# Swaps in an antibody Fv against a Flexistipes YlbF family regulator

The target was a YlbF family regulator from Flexistipes, possibly just one domain of the protein.

Target sequence: MRREAFELKKEITIMEDFAEAEEIKGEIEELEKARNDFDAIYNKLSDEDKAWLNEQFFKWIELYSGNCGSGCGTCGASCG

Starting Fv: VH: EVQLVESGGGLVQPGGSLRLSCAASGFSIIRHKTHWVRQAPGKGLEWVASISVYYGRISYADSVKGRFTISADTSKNTAYLQMNSLRAEDTAVYYCARGFVIGMSYWGQGTLVTVSS VL: DIQMTQSPSSLSASVGDRVTITCRASQSVSTDLAWYQQKPGKAPKLLIYSTYFLQSGVPSRFSGSRSGTDFTLTISSLQPEDFATYYCQQYYTSVYTFGQGTKVEIK

Backbone model:
């Protein structure tokens, strides 16, 4: 379940970025469904799996935003 | 490292003007939103204005509409808050902050604006 | 505009206590809710974003949850460095709003 939660949170984040670009954040039915699905999965995760999810998403969002600040030189690559 | 540094605060009389600067480093103000948030002495946080260069959007709190203007100079990686027709209730520490589809993840140290006779 | 109402406005607690702070939105903000910590004379620091997610460097004793439009920040075992003022903030709309703050003090 934790891998599914992570993939869904990434999809939500990409849809949020798109929605902001088009000024339709509150108007995307697909986004609202995805957020509700995420809540359902999240509430079933153990504390250990929630911590894992938090760590994985933080690493991903830093790369996705283009904020790979460790000096590795490549966003979207394995910056650890 | 991500840094935001505010400057331009000071003492100004009611009706006066001031321009605040938010110099950003370690990221581009094009991709990330820049926010101005203020805090009056002994009071809570109040959002003032935001700019998204990438999305071409600006928003203001009702309390400052028509008096304040947010802008950005992408060649200097700096955002600005032009404050006109200042009032005593505008007295606050002014912070700039960075956001990207998440909350305001990084904040500057703040710059004090005092509006007093 | 969306109003964010925090409770309590202040609380006193001892080191080791479990502390809960609530924030109620006047309408749906989905999960676009952040929590900030502010110490006297310092800028706010992001603790939690998207209702649940800890910002980098935030200890695991902090957690966030929601039920509808009611959001909760929990500190499972209060530490000396946690005495501060906490703010919730919605970023669902482009007119961002903060709660009024909750001051957590040593009893």
């Amino acid at each position: 379940m934790r891998r599914e939660a992570f993939e869904l949170k990434k999809e939500i984040t990409i849809m949020e970025d798109f929605a902001e670009a088009e000024e339709i954040k509150g108007e995307i039915e697909e986004l609202e469904k995805a957020r509700n699905d995420f809540d359902a999965i999240y509430n079933k995760l153990s504390d250990e799996d929630k911590a894992w999810l938090n760590e994985q998403f933080f690493k991903w969002i830093e790369l996705y935003s283009g904020n790979c600040g460790s000096g590795c030189g490549t966003c979207g690559a394995s910056c650890g | 490292e991500v840094q935001l540094v505010e400057s331009g605060g000071g003492l100004v009389q009611p009706g006066g003007s001031l321009r605040l600067s938010c110099a950003a480093s370690g990221f581009s103000i094009i991709r990330h939103k820049t926010h101005w948030v203020r805090q009056a002495p002994g009071k809570g946080l109040e959002w003032v204005a935001s700019i998204s260069v990438y999305y071409g959007r600006i928003s203001y709190a009702d309390s400052v509409k028509g008096r304040f203007t947010i802008s950005a100079d992408t060649s200097k990686n700096t955002a600005y808050l032009q404050m006109n027709s200042l009032r005593a209730e505008d007295t606050a520490v002014y912070y700039c902050a960075r956001g990207f589809v998440i909350g305001m993840s990084y904040w500057g140290q703040g710059t004090l604006v005092t509006v007093s006779s | 505009d969306i109003q964010m109402t925090q409770s309590p406005s202040s609380l006193s607690a001892s080191v080791g206590d479990r502390v809960t702070i609530t924030c109620r939105a006047s309408q749906s903000v989905s999960t676009d809710l952040a929590w900030y910590q502010q110490k006297p004379g310092k800028a706010p620091k992001l603790l939690i974003y998207s209702t649940y997610f800890l910002q980098s460097g935030v200890p695991s004793r902090f957690s966030g949850s929601r039920s509808g439009t009611d959001f909760t920040l929990t500190i499972s075992s209060l530490q000396p460095e946690d005495f501060a003022t906490y703010y919730c903030q919605q970023y669902y709309t482009s007119v961002y709003t903060f709660g009024q703050g909750t001051k957590v003090e040593i009893k």

The site was mostly helical. It included an acidic stretch (E16, D17, E20, E23), a patch of mixed charge (E32, R35, D39) and a largely hydrophobic face (L53, F57, F58, I61, Y64) beside K9. Binder residues carry a VH or VL label here, unlabelled residues are the target's, and numbering is sequential along each chain.

All structures and changes in binding came from computation, not from measurement. Each mutant was compared with the parent, meaning the best design up to that point.

## VH I102V

Predicted binding was unchanged by VH I102V. Neither side chain made lasting contact with the target from this CDR-H3 position, so losing a methyl group probably mattered little. Elsewhere, VL S30 gained a hydrogen bond to E32. The starting design remained the parent.

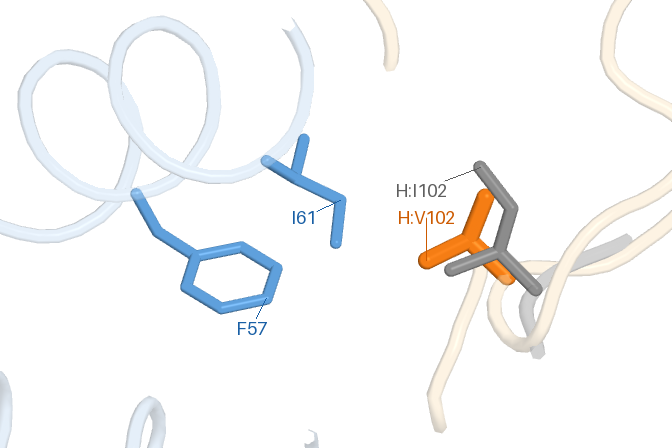
VH I102V near F57 and I61, with the old side chain in gray, the new one in orange and target residues in blue. Here and below, any dashes link polar atoms that lie close in one sampled model; some don't hold up in repeat predictions, and the text doesn't count them.

## VH Y55F

VH Y55F left predicted affinity about where it was. In CDR-H2, the tyrosine had hydrogen-bonded to the side chain and backbone of D17 and lain against E20 and A21. Phenylalanine kept only the A21 contact, which suggested that the hydroxyl's bonds added little. The swap was not kept.

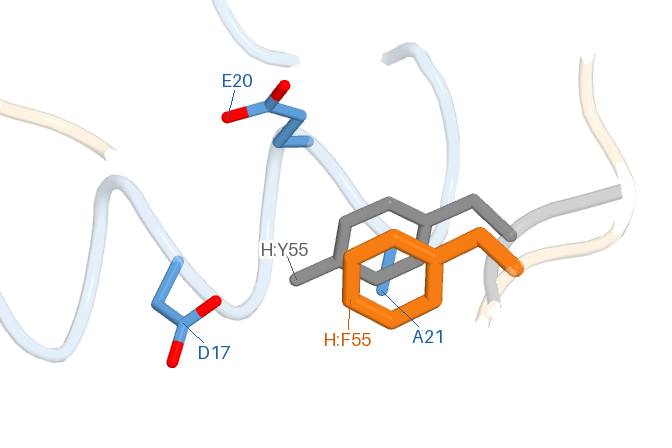
VH Y55F with D17, E20 and A21.

## VL D32E/S50H

Predicted binding was weaker with VL D32E/S50H. In CDR-L1, the aspartate had formed salt bridges with K25 and R35 while sitting close to the like-charged E16. Glutamate lost K25 and stayed near E16. In CDR-L2, histidine preserved the serine's hydrogen bond to K9 and added packing against K9 and F57. The lost bridge or the added bulk could have been responsible, and both swaps were dropped.

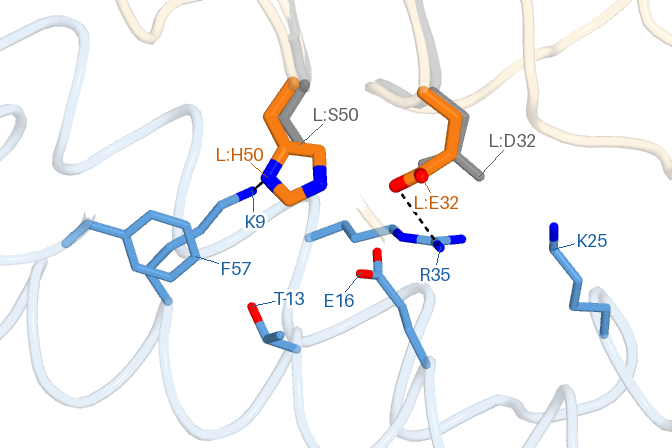
VL D32E/S50H with K9, E16, K25, R35 and F57.

## VH Y55F/VL F53M

The VH Y55F/VL F53M mutant matched the parent in predicted affinity. VH F55 rested on E20 and A21 without bonding to D17. In CDR-L2, VL F53 had nestled among K9, F38, L53, N54 and F57, and methionine reached all but K9. A long, flexible hydrophobic side chain apparently could stand in for the ring. The parent stayed the same.

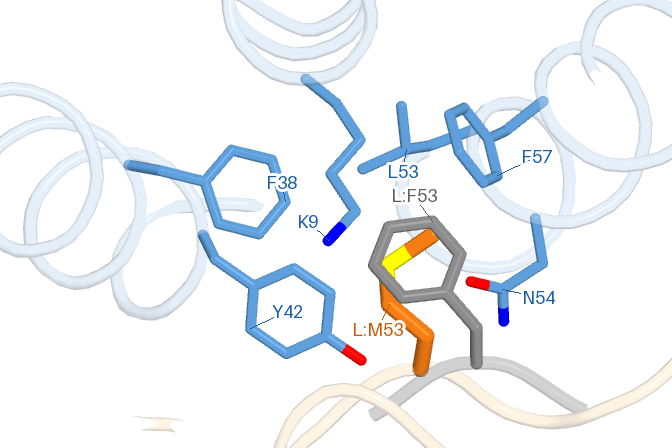
VL F53M among K9, F38, L53, N54 and F57.

## VH S52R/VL D32N

With VH S52R/VL D32N, predicted affinity increased. The CDR-H2 serine had made no persistent contact, whereas arginine formed salt bridges with D17 and E20. VL N32 gave up the bridges to K25 and R35 but replaced the repulsion from E16 with a hydrogen bond. VH R31 lost its own bridge to D17.

Each swap made the binder less negative opposite the acidic stretch, a plausible reason for the gain, though their shares could not be separated. This mutant became the parent.

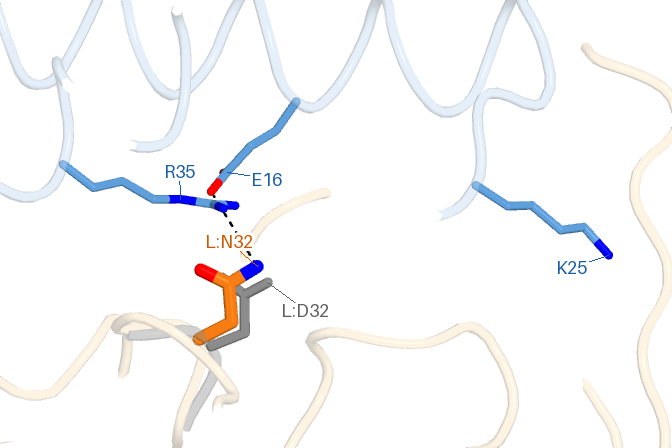
VL D32N with E16, K25 and R35.

## VH Y55I

Predicted binding held steady with VH Y55I. Isoleucine lost the tyrosine's contacts with D17 but still leaned on E20 and A21. Neither the hydroxyl nor the ring seemed necessary here. The tyrosine was retained.

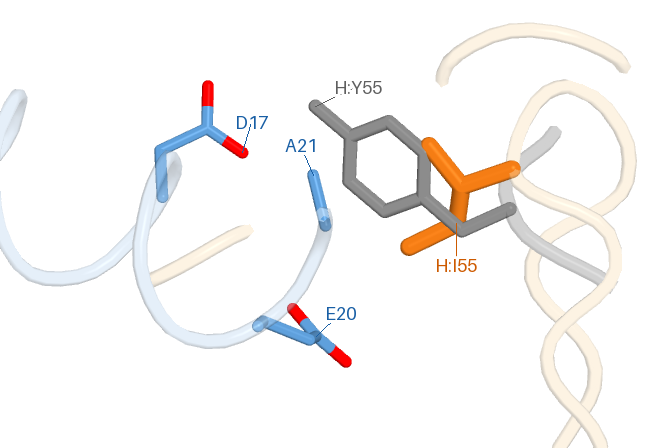
VH Y55I beside D17, E20 and A21.

## VL F53L/S56Y

VL F53L/S56Y made no clear difference to predicted affinity. Leucine kept the contacts with K9 and L53 but lost F38, N54 and F57. VL Y56 lay against F58, as the serine had. Meanwhile VH R31 gained hydrogen bonds to the backbone of Y64 and S65, which may have offset some lost packing. Neither swap was carried forward.

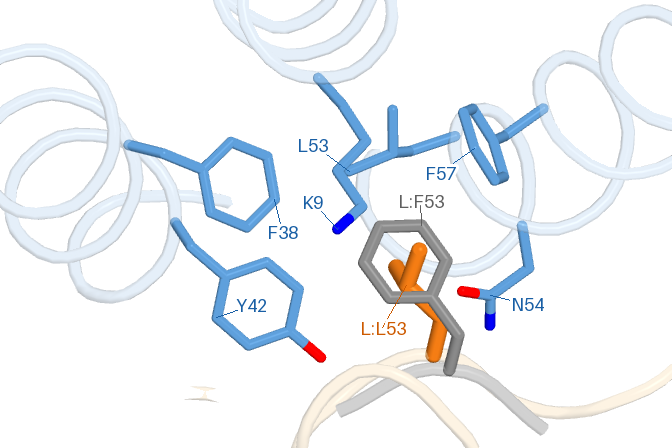
VL F53L with K9, F38, L53, N54 and F57.

## VL S30R/Y92I

Predicted binding was stronger for VL S30R/Y92I. The CDR-L1 serine had touched and hydrogen-bonded to R35. Arginine still lay along R35, despite their like charges, and added a salt bridge to E32 and a hydrogen bond to N36. In CDR-L3, isoleucine gave up the tyrosine's hydrogen bond to E32 and only grazed R35.

E32 thus traded a neutral partner for a charged one, which may have outweighed the repulsion and a lost hydrogen bond between VL Y52 and D39. Both swaps entered the parent.

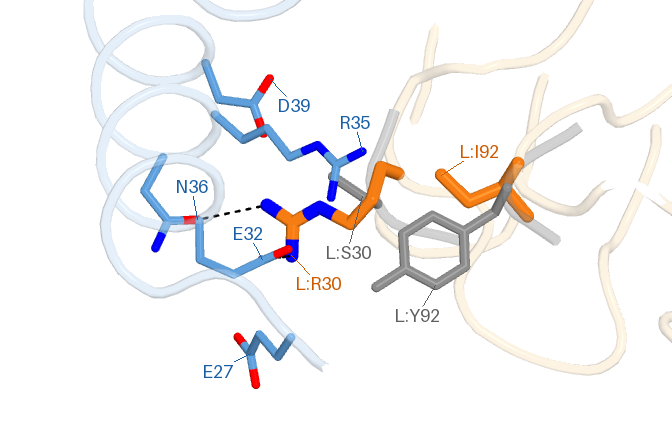
VL S30R/Y92I with E32, R35, N36 and D39.

## VH V101L

VH V101L gave much the same predicted affinity as the parent. This CDR-H3 valine had contacted T13, D17 and I61. Leucine exchanged I61 for Y64, and neighbouring VH F100 also lost I61. The larger side chain seemed only to redistribute the packing, and it was not kept.

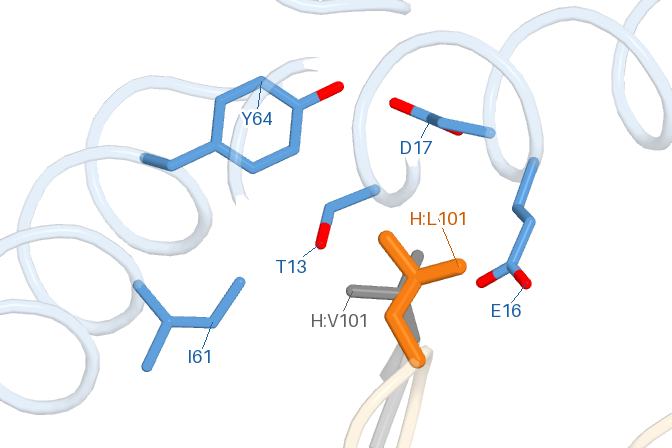
VH V101L with T13, D17, I61 and Y64.

## VH R52S/VL R30S

Predicted affinity decreased when VH R52S/VL R30S restored the original serines. VH S52 no longer reached D17 or E20, and VL S30 touched R35 but not E32 or N36. The return of the bond between VL Y52 and D39 did not compensate. This supported the value of the arginines as a pair without showing which mattered more, and both stayed in the parent.

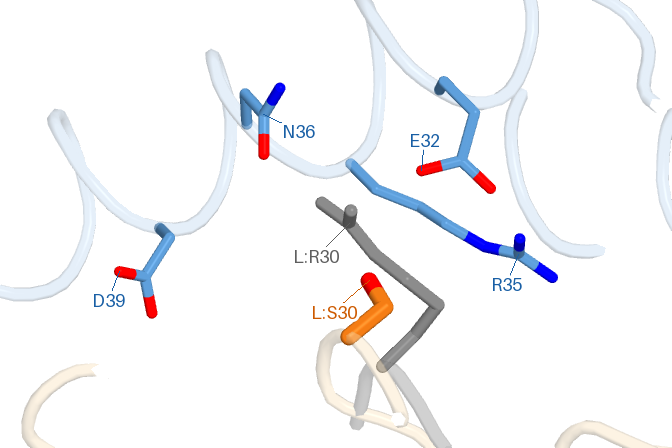
VL R30S with E32, R35, N36 and D39.

## VH Y54F/VL S50M

VH Y54F/VL S50M made predicted binding much weaker. In CDR-H2, VH Y54 had lain against C68, G69 and C75 in the target's tail and hydrogen-bonded to the G73 backbone, while VL S50 had bonded to K9. Each swap removed a hydroxyl, and methionine also added bulk. The mutant could not be placed reliably on the target, so its contacts were unknown and the cause stayed open. It was discarded.

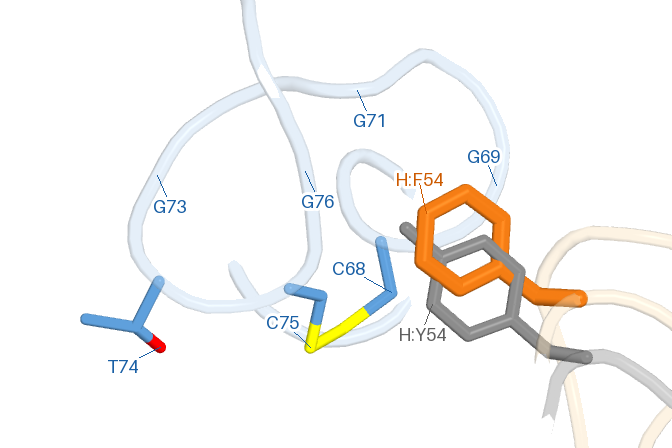
VH Y54F with tail residues C68, G69, G73 and C75.

## VH F100G

Predicted affinity hardly moved with VH F100G. The CDR-H3 ring had touched I61, Y64, S65, C68 and C75, and glycine held none of these. The contacts did not explain why so large a deletion was tolerated. The parent kept its phenylalanine.

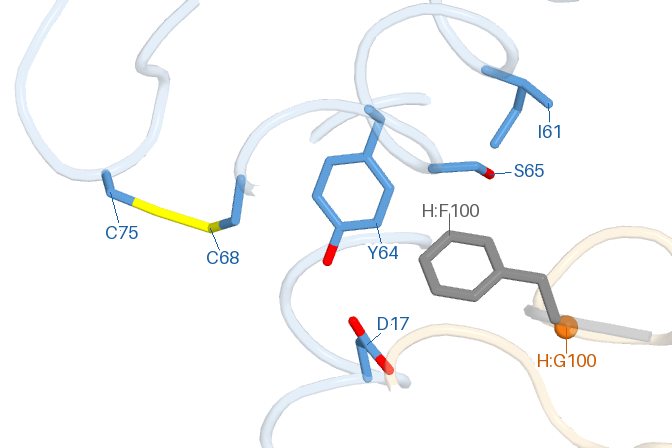
VH F100G with I61, Y64, S65, C68 and C75.

## VH I29N

VH I29N increased predicted affinity. The CDR-H1 isoleucine had had no regular partner on the target, whereas asparagine settled against S65. Nearby, VH R31 regained its salt bridge to D17 and bonded to the Y64 backbone, although VH R57 lost its bond to the E20 backbone and VH F100 lost I61. The benefit may have been partly indirect, through a shift in the loop. This mutant became the parent.

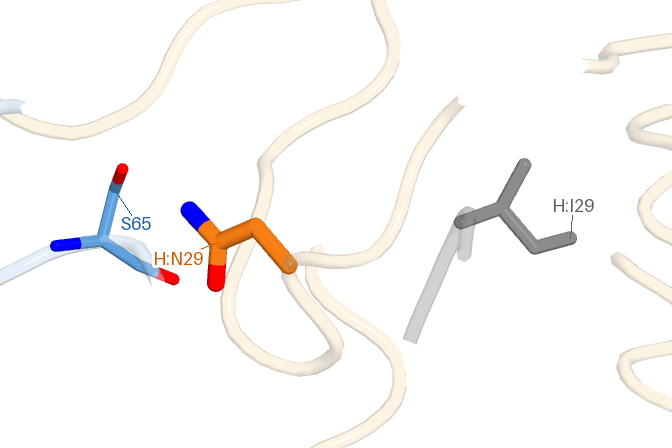
VH I29N near S65, with the old binder laid onto the new pose.

## VL F53V

Predicted binding was far weaker with VL F53V. Phenylalanine had contacted K9, L53, N54 and F57, but valine touched only N54. Methionine and leucine, tolerated in earlier double mutants, had both still reached L53, so the short, beta-branched valine probably left this hydrophobic patch uncovered. The swap was rejected.

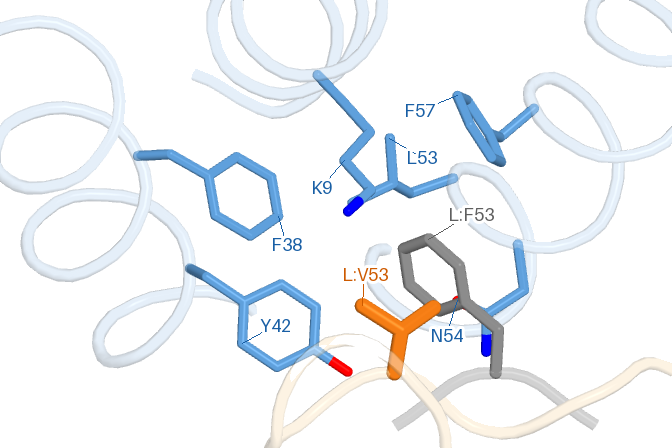
VL F53V among K9, L53, N54 and F57.

## VH R52N/VL L54P

For VH R52N/VL L54P, predicted affinity decreased sharply. Asparagine touched and hydrogen-bonded to E20, but the arginine's salt bridges to D17 and E20 were gone. In CDR-L2, proline kept the leucine's backbone hydrogen bond to N54 and also pressed against that residue. VH V101 lost D17. The missing charge, strain from proline or both could have caused the drop, and the parent was retained.

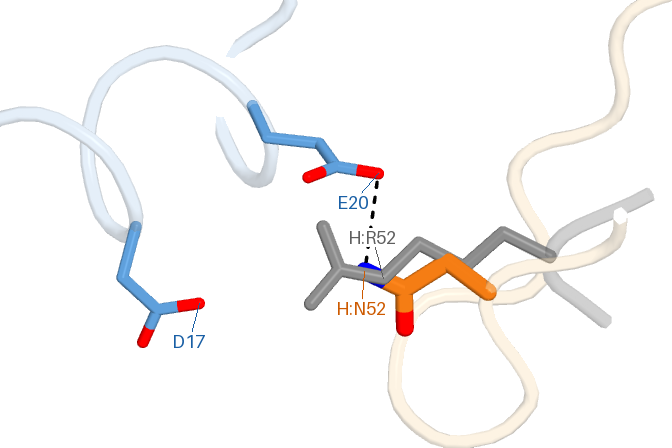
VH R52N with D17 and E20.

## VH R52K/VL N32H

The VH R52K/VL N32H mutant showed much weaker predicted binding. Yet lysine still bridged D17 and E20, and histidine kept the hydrogen bond to E16 while adding packing against it. VH V101 again lost D17. These contacts did not account for the size of the drop. Lysine may have bridged less well than arginine's broad guanidinium group, or histidine may have crowded E16. Neither swap was kept.

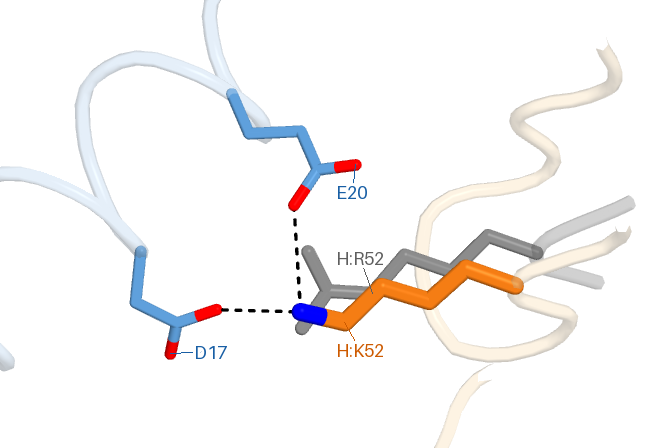
VH R52K with D17 and E20.

## The resulting design

The best design carried VH I29N/S52R and VL S30R/D32N/Y92I. Its predicted binding was far stronger than that of the starting Fv, and its interface was modelled with confidence.

Final Fv: VH: EVQLVESGGGLVQPGGSLRLSCAASGFSNIRHKTHWVRQAPGKGLEWVASIRVYYGRISYADSVKGRFTISADTSKNTAYLQMNSLRAEDTAVYYCARGFVIGMSYWGQGTLVTVSS VL: DIQMTQSPSSLSASVGDRVTITCRASQSVRTNLAWYQQKPGKAPKLLIYSTYFLQSGVPSRFSGSRSGTDFTLTISSLQPEDFATYYCQQYITSVYTFGQGTKVEIK

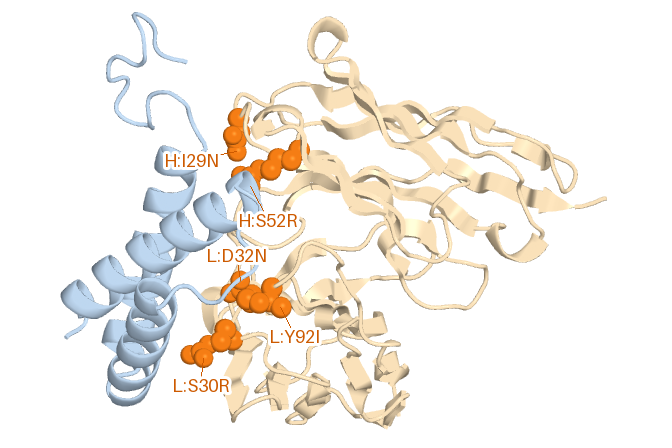
The whole final complex, with the target in pale blue, the binder in pale orange and side chains that differ from the start as orange spheres.

## What this target wants

The predictions favored positive charge facing the target's acids. Arginine at VH 52 bridged D17 and E20, alongside VH R31, K33 and R57, and arginine at VL 30 reached E32 and D39 in the final model. Opposite E16, they favored a neutral asparagine at VL 32. These preferences came from paired swaps, so individual contributions remained uncertain. Asparagine at VH 29, beside S65, was the only swap that improved predicted binding on its own.

On the hydrophobic face, the predictions favored a side chain at VL 53 long enough to reach L53: phenylalanine, with methionine or leucine apparently tolerated. Valine there was the clearest thing to avoid. Paired swaps also argued for caution in replacing VH R52, even with lysine, or VH Y54, and in placing bulkier residues at VL 32 or VL 50 or proline at VL 54. VH 55, 100, 101 and 102 accepted the swaps tried with little predicted change, even where contacts disappeared.